Q: How does a binder grip a site made mostly of loops, where exposed backbone needs hydrogen bonds and scattered rings offer surfaces to pack against? The target is phosphoribosyl-AMP cyclohydrolase from Alphaproteobacteria, and the binder is a nanobody.

Target: MDEARDKGLALNPKYDRDGLITAVVTDADSGELLMVAHMNAKALQLTRDTGLAHFWSRSRQSLWKKGETSGHMLKVRDLRIDCDQDAVWVKAVPAGPACHTGARSCFFRRIGPEGLTPVDAAG

Starting binder: QVQLQESGGGLVQPGGSLRLSCAASGFTSSFYPMSWVRQAPGEGREWVSSIIIRRGNTWYADSVKGRFTIARDNVKNTLYLLMDSLKSDDTAVYYCARVDDIREWASWGQGTQVTVSS

Here is the predicted structure of the unmutated complex.
């Protein structure tokens, strides 16, 4: 138990064994969950320094900036960390669809008893 | 095999116009987000414009907004970049890219040189 991390005001992220924390991204205006990814210390620092969301890819072992190729940047409006500092919440203004499929959110499919069904963006 | 072949670059005077083409093969381009990205000598890559899947919504970098137009011909499976009012700052190699996943991984063409010089 680390009381300074859980109750203090110093930024001291609890990185996992791979040096990563979870990043949860929501639309700053609607609150819609857009995507989940990971950050290492450098990705978090770049996100703070630039105001644009940066992440770490486990599969590529490299930093990536959301929108660098697609143009669909995530402009950070607010950046929060959870109580034990092992996850960050990115409240972002998206420049376009957050998902590379063209969907506004990467969470566009519902898990049901028979498999996946699409979620109606209007409902 | 996914292939992207850019063409249409060249030397042009400031204020001039060019149309770049990106012939896609091995995939249907309307099913993927497609982008133009440019790289000036000694600089990193700079995103220019994108068009998304099927609906054709378009986005532009502030530096080119109002001067450049991205378009897609689904019959020819070809992406275009119509460039007007060119400036010396637009000098770069222009790449066509298919965005492959959320982490900005892409399939790239070989690029076409655009040089804007008086």
């Amino acid at each position: 138990m680390d009381e300074a991390r859980d109750k203090g005001l110093a930024l001291n992220p609890k990185y996992d064994r791979d040096g990563l924390i979870t990043a949860v991204v929501t639309d700053a205006d609607s609150g819609e969950l857009l995507m989940v990814a990971h950050m290492n210390a450098k990705a978090l620092q770049l996100t703070r320094d630039t105001g644009l969301a940066h992440f770490w890819s486990r599969s590529r072992q490299s930093l990536w900036k959301k929108g660098e190729t697609s143009g669909h940047m995530l402009k950070v409006r607010d950046l929060r960390i959870d109580c034990d500092q092992d996850a960050v919440w990115v409240k972002a203004v998206p420049a376009g669809p957050a998902c590379h499929t063209g969907a506004r959110s990467c969470f566009f499919r519902r898990i049901g008893p028979e498999g996946l069904t699409p979620v109606d963006a209007a409902g | 095999q996914v292939q992207l072949q850019e063409s249409g670059g060249g030397l042009v005077q400031p204020g001039g116009s060019l149309r770049l083409s990106c012939a896609a093969s091995g995939f249907t381009s309307s099913f993927y987000p497609m982008s133009w990205v440019r790289q000036a000598p000694g600089e990193g890559r700079e995103w220019v414009s994108s068009i998304i899947i099927r609906r054709g919504n378009t986005w532009y970098a502030d530096s080119v907004k109002g001067r450049f137009t991205i378009a897609r011909d689904n019959v020819k499976n070809t992406l275009y970049l119509l460039m007007d009012s060119l400036k010396s700052d637009d000098t770069a190699v222009y790449y066509c890219a298919r965005v492959d996943d959320i982490r900005e991984w892409a399939s790239w063409g070989q690029g076409t040189q655009v040089t804007v010089s008086s």

A: It has to replace the water around those groups with partners that fit. Every structure and shift in binding here is computed, not measured. Numbering is sequential along each chain, with no antibody scheme. Replaced residues are the binder's, and the residues they touch are the target's.

Q: The first trial combines W59Y, R103G and W105G. In CDR2, Trp59 lies against His72, Gly96 and Pro97 and hydrogen-bonds to Ala95's backbone. In CDR3, Arg103 bonds to Ser59, touches Trp64 and sits near Arg60, which Trp105 contacts. In which direction is binding pushed?

A: Upward, by prediction, so all three carry forward. Tyr59 keeps only His72 and Pro97, Gly103's backbone bonds to Arg60, and Gly105 grazes it. Relieving repulsion between the arginines may help, though no replacement is isolated.

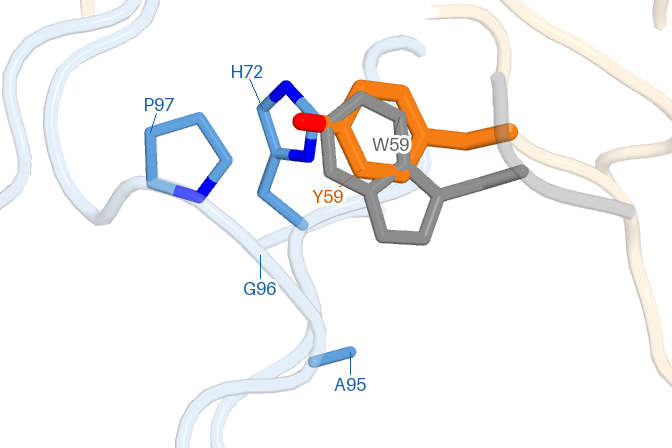
W59Y beside target His72, Ala95 and Pro97, with the old side chain gray, the new one orange and target residues blue. The close-ups each come from a single predicted structure, whose polar contacts are dashed; the description keeps to bonds found in a majority of the models.

Q: Assume I102D is introduced in CDR3, where Ile102 touches Met35, Cys99 and Cys106 and its backbone bonds to His100. Is binding predicted to drop?

A: Yes, sharply, with no reliable pose. A charge probably suits these largely nonpolar neighbors poorly.

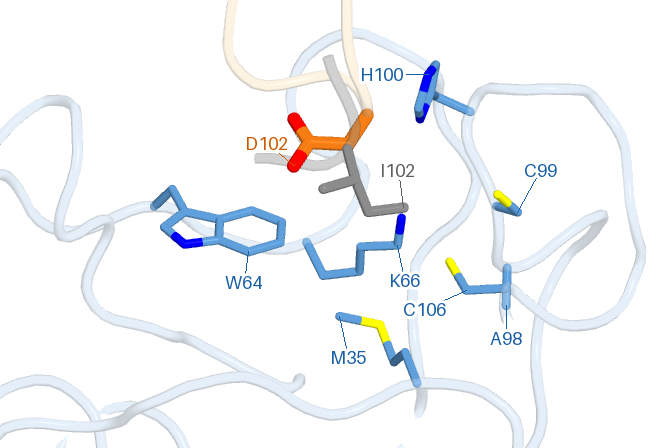
I102D near target Met35, Cys99, His100 and Cys106.

Q: Tyr59 rests on His72 and Pro97. Is Y59W a neutral change?

A: No, it's predicted to be beneficial, giving the best design so far. The larger ring regains Gly96, and its NH can donate the restored bond to Ala95's backbone, which plausibly explains the gain. Binder Tyr32 and Pro33 also gain contacts, while binder Ile102 loses some.

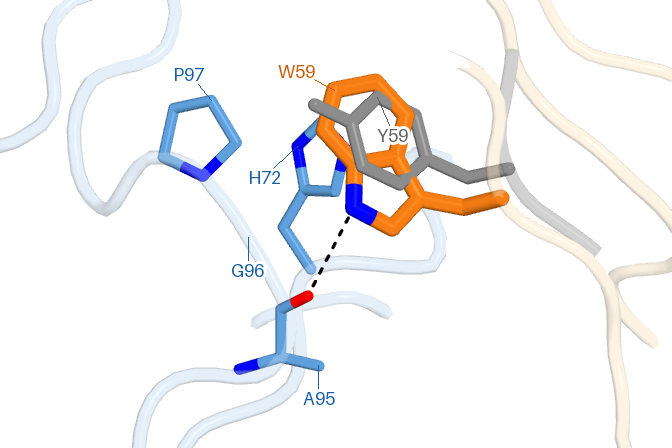
Y59W beside target His72, Ala95, Gly96 and Pro97.

Q: Rate Y32K, I52F and D101G together. Tyr32 in CDR1 touches His100 and Thr101, Ile52 in CDR2 skims His72, Pro97 and Gly102, and Asp101 in CDR3 forms a salt bridge with Arg60.

A: Very harmful, most likely, as no dependable complex is predicted. Lost ring packing, crowding or the missing salt bridge could each contribute.

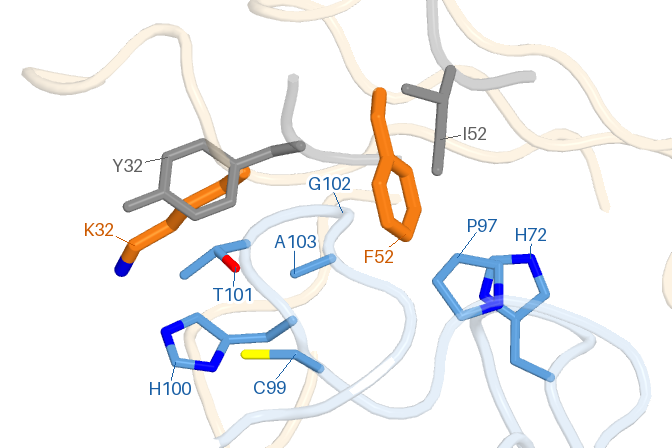
I52F and Y32K near target His72, Pro97, His100 and Thr101.

Q: Do P33S, W59A and E104S improve or spoil binding? Pro33 in CDR1 touches His72, and Trp59 covers the Pro97 patch. Glu104 in CDR3 lies against Trp64, pairs with Lys66, and bonds to Ser70 and the backbone from Gly67 through Ser70.

A: They're predicted to spoil it badly, leaving no convincing pose. Serine probably cannot span the loop as glutamate does, but the other replacements confound that reading.

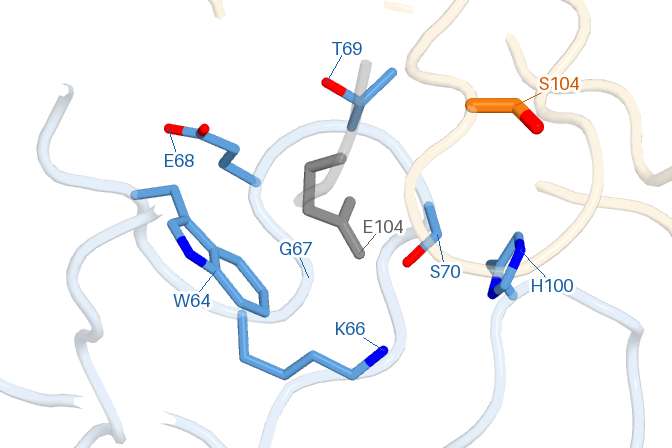
E104S laid onto the earlier design's pose, beside target Trp64 and Lys66 through Ser70.

Q: Which way do S50I, I52L and E104Y push binding? Ser50 in CDR2 bonds to Ser70's backbone, Ile52 makes glancing contacts, and Glu104 holds the Lys66 loop.

A: Steeply downward in the prediction, with no trustworthy pose. Trading two polar partners for bulkier groups may leave that loop unsatisfied.

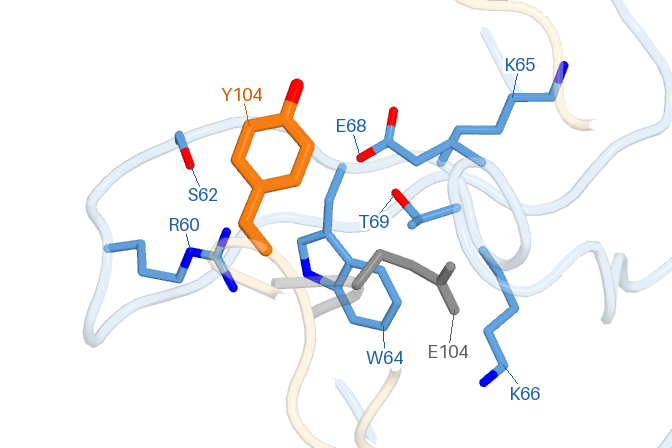
E104Y laid onto the earlier design's pose, near target Trp64, Lys66 and Thr69.

Q: Assume F31M, S50R and V99L are introduced. Phe31 in CDR1 touches Thr101, Ser50 bonds to Ser70, and Val99 in CDR3 meets Thr69 and Ser70. Is binding predicted to drop?

A: Yes, greatly, and the binder's placement becomes uncertain. Larger side chains may not fit around target Ser70.

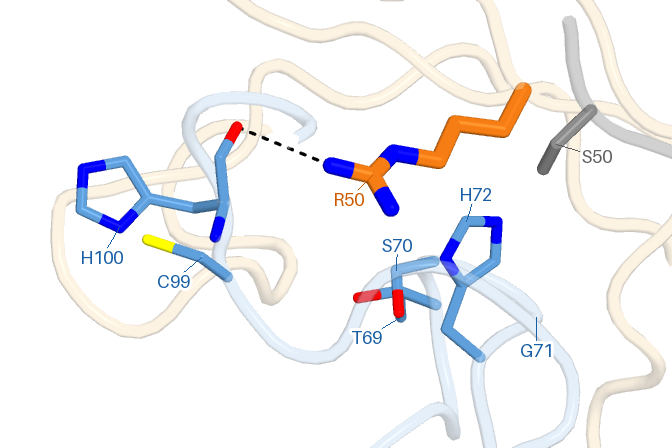
S50R near target Thr69, Ser70, Gly71 and His72.

Q: Are P33N, V99H and G103A neutral together? Pro33 meets His72, Val99 meets Thr69 and Ser70, and Gly103 just brushes Arg60, Trp64 and Glu68.

A: No, they're predicted to be highly detrimental, with no settled pose. Polar groups may disrupt the packing, or alanine may restrict CDR3's shape.

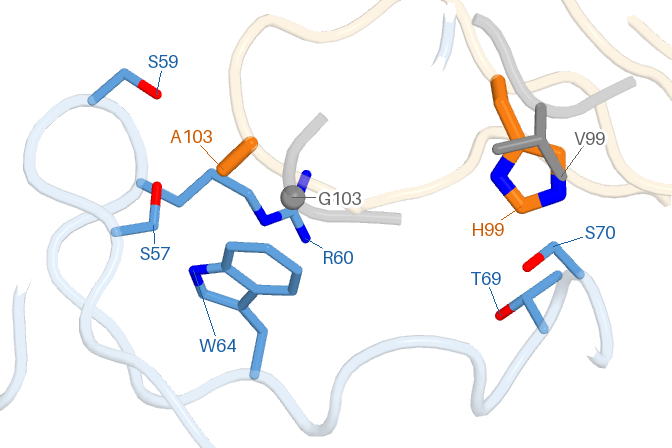
G103A and V99H near target Arg60, Trp64, Thr69 and Ser70.

Q: Rate R54S, at a CDR2 position with no lasting target contact.

A: Neutral, most likely. Serine makes no steady contact in the model either, and the best design so far keeps arginine.

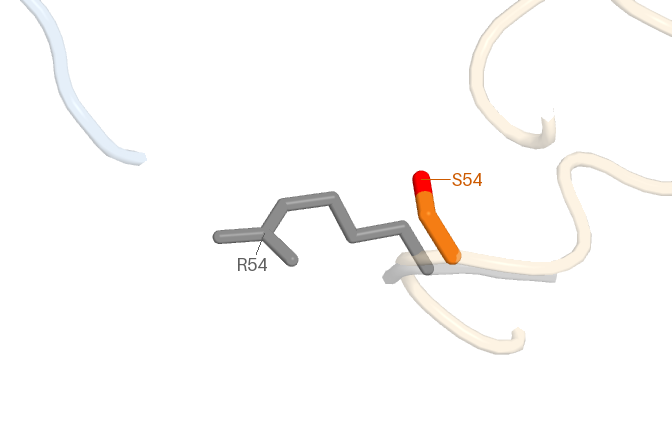
R54S, with no target residue close enough to draw.

Q: Do R55N, W59Y and I102D improve or spoil binding? Arg55 in CDR2 grazes Gly102 and Ala103, Trp59 covers the Pro97 patch, and Ile102 now rests on His100.

A: They're predicted to spoil it severely. Asn55 brushes Gly123, Tyr59 loses Ala95 and Gly96, and Asp102 bonds to Ser59 and pairs with Arg60. Tyr59 and Asp102 each fare worse in single comparisons, and the new salt bridge apparently cannot compensate.

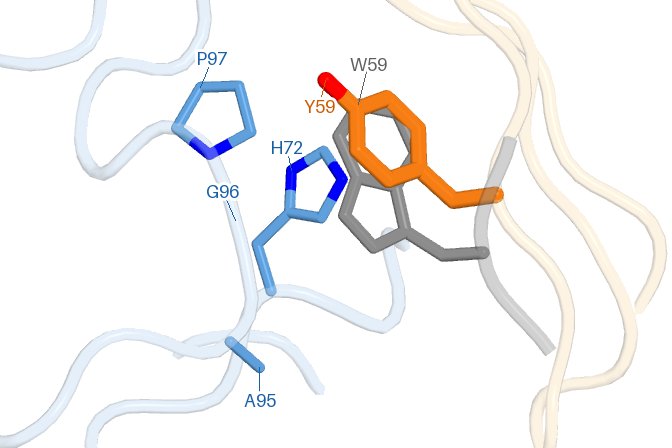
W59Y beside target His72, Ala95, Gly96 and Pro97.

Q: In which direction do P33L and G105W push binding? Pro33 lies against His72, while Gly105 hardly reaches Arg60.

A: Far downward, with no credible pose predicted. The starting design accommodates Trp105, so Leu33 is suspect, though it isn't tested alone.

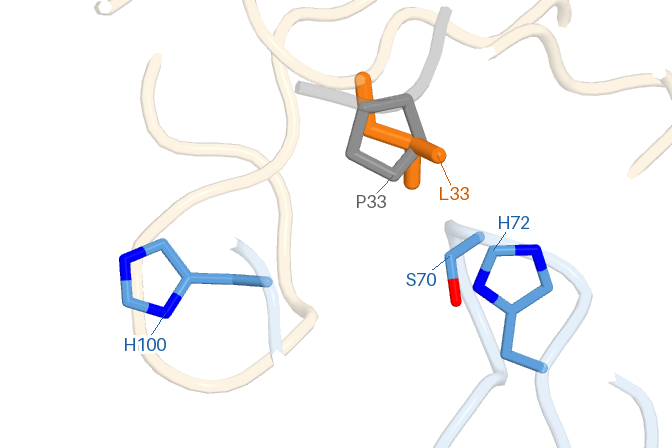
P33L near target Ser70, His72 and His100.

Q: Assume I52N and W59Q are introduced, where Ile52 skims His72 and Pro97 and Trp59 covers them. Is binding predicted to drop?

A: Yes, heavily, and no clear pose emerges. Small amides probably cannot supply the same packing surface.

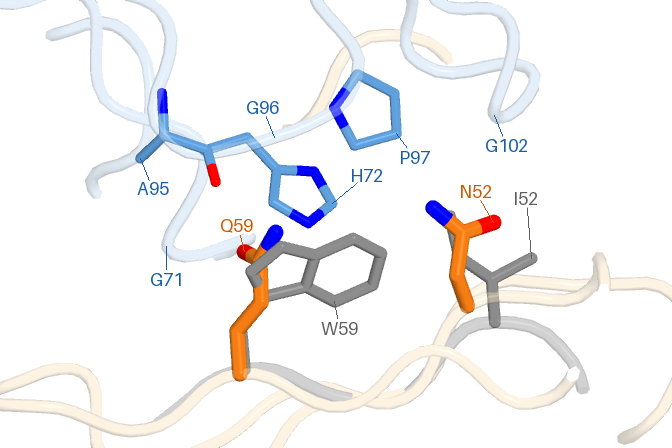
W59Q and I52N laid onto the earlier design's pose, near target His72, Pro97 and Gly102.

Q: Is W59L alone neutral? It keeps a hydrophobic group where tryptophan meets His72, Gly96 and Pro97.

A: No, it's predicted to be very detrimental, without a reliable pose. Since tyrosine also trails tryptophan, the broad ring and its bond to Ala95 seem to matter beyond hydrophobicity.

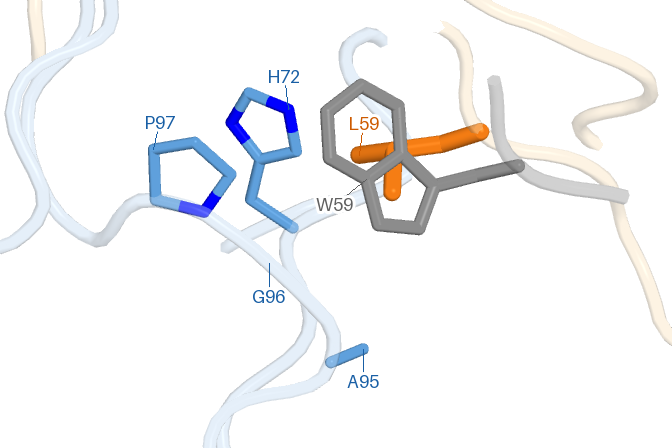
W59L beside target His72, Ala95, Gly96 and Pro97.

Q: Rate R54S with R55Q. Arg54 has no steady partner, and Arg55 only grazes Gly102 and Ala103.

A: Beneficial, the prediction says, and both carry forward. Ser54 still has no partner, while Gln55 hydrogen-bonds to Gly102's backbone. Because R54S alone is neutral, that amide is the likelier cause, although binder Tyr32 and Glu104 give up some contact.

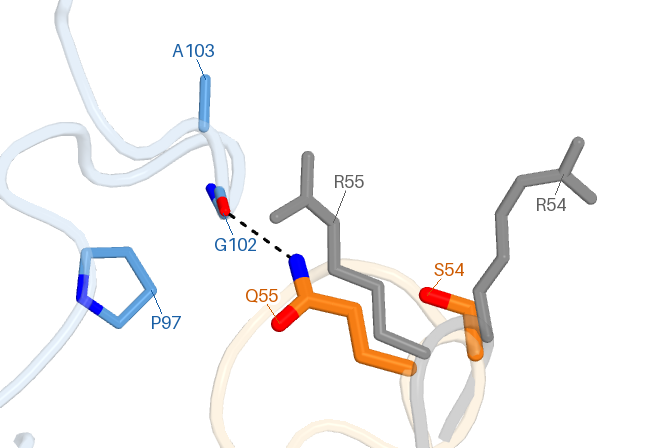
R55Q and R54S with target Pro97, Gly102 and Ala103.

Q: Do W59Q and E104H improve or spoil binding? Trp59 covers the Pro97 patch, and Glu104 holds the Lys66 loop.

A: They're expected to spoil it badly, with no dependable pose. Losing both ring and carboxylate probably loosens both patches.

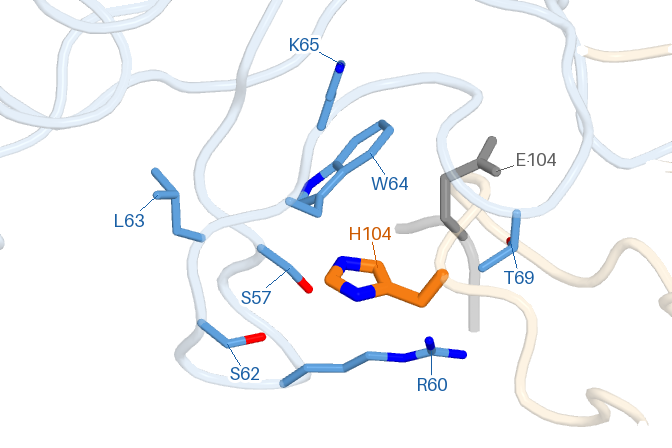
E104H near target Arg60, Trp64 and Thr69.

Q: Which way does S50R alone push binding, given serine's bond to Ser70's backbone?

A: Sharply downward, by prediction, leaving the pose unresolved. Arginine probably lacks room, consistent with the earlier trials that enlarge this side chain.

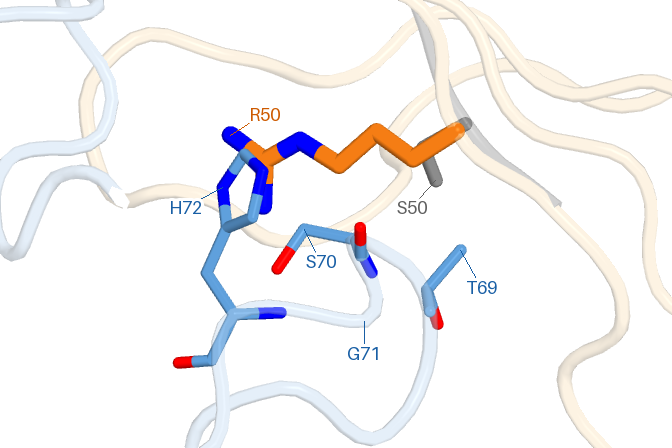
S50R laid onto the earlier design's pose, beside target Thr69 through His72.

Q: Which design ranks best overall?

A: The one carrying R54S, R55Q, R103G and W105G, which is predicted to bind far better than the start, with a confidently modelled interface.

Its sequence: QVQLQESGGGLVQPGGSLRLSCAASGFTSSFYPMSWVRQAPGEGREWVSSIIISQGNTWYADSVKGRFTIARDNVKNTLYLLMDSLKSDDTAVYYCARVDDIGEGASWGQGTQVTVSS

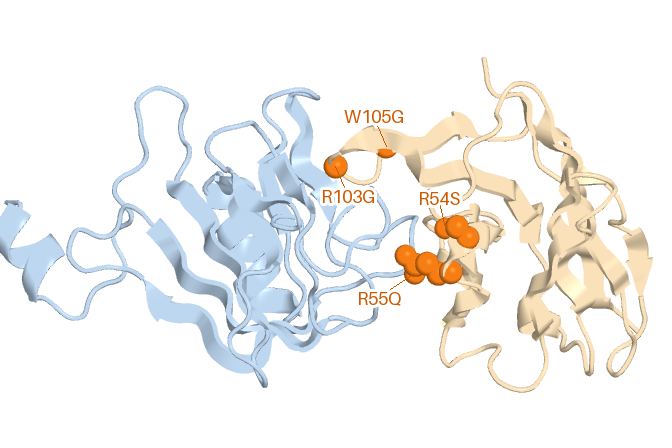
The final complex, with the target pale blue, the binder pale orange and side chains that differ from the start as orange spheres.

Q: What does this target want from a binder?

A: The predictions favor tryptophan at binder position 59 against target His72 and Pro97, a small hydrogen-bonding residue at 50, and nonpolar isoleucine over aspartate at 102. From combined replacements, and so less certainly, they favor Glu104 to hold the target's Lys66 loop, compact Pro33 and Val99 for packing, Gln55 for a backbone bond, and glycines at 103 and 105. They argue against shrinking Trp59, crowding target Ser70 and, tentatively, placing positive charge beside target Arg60.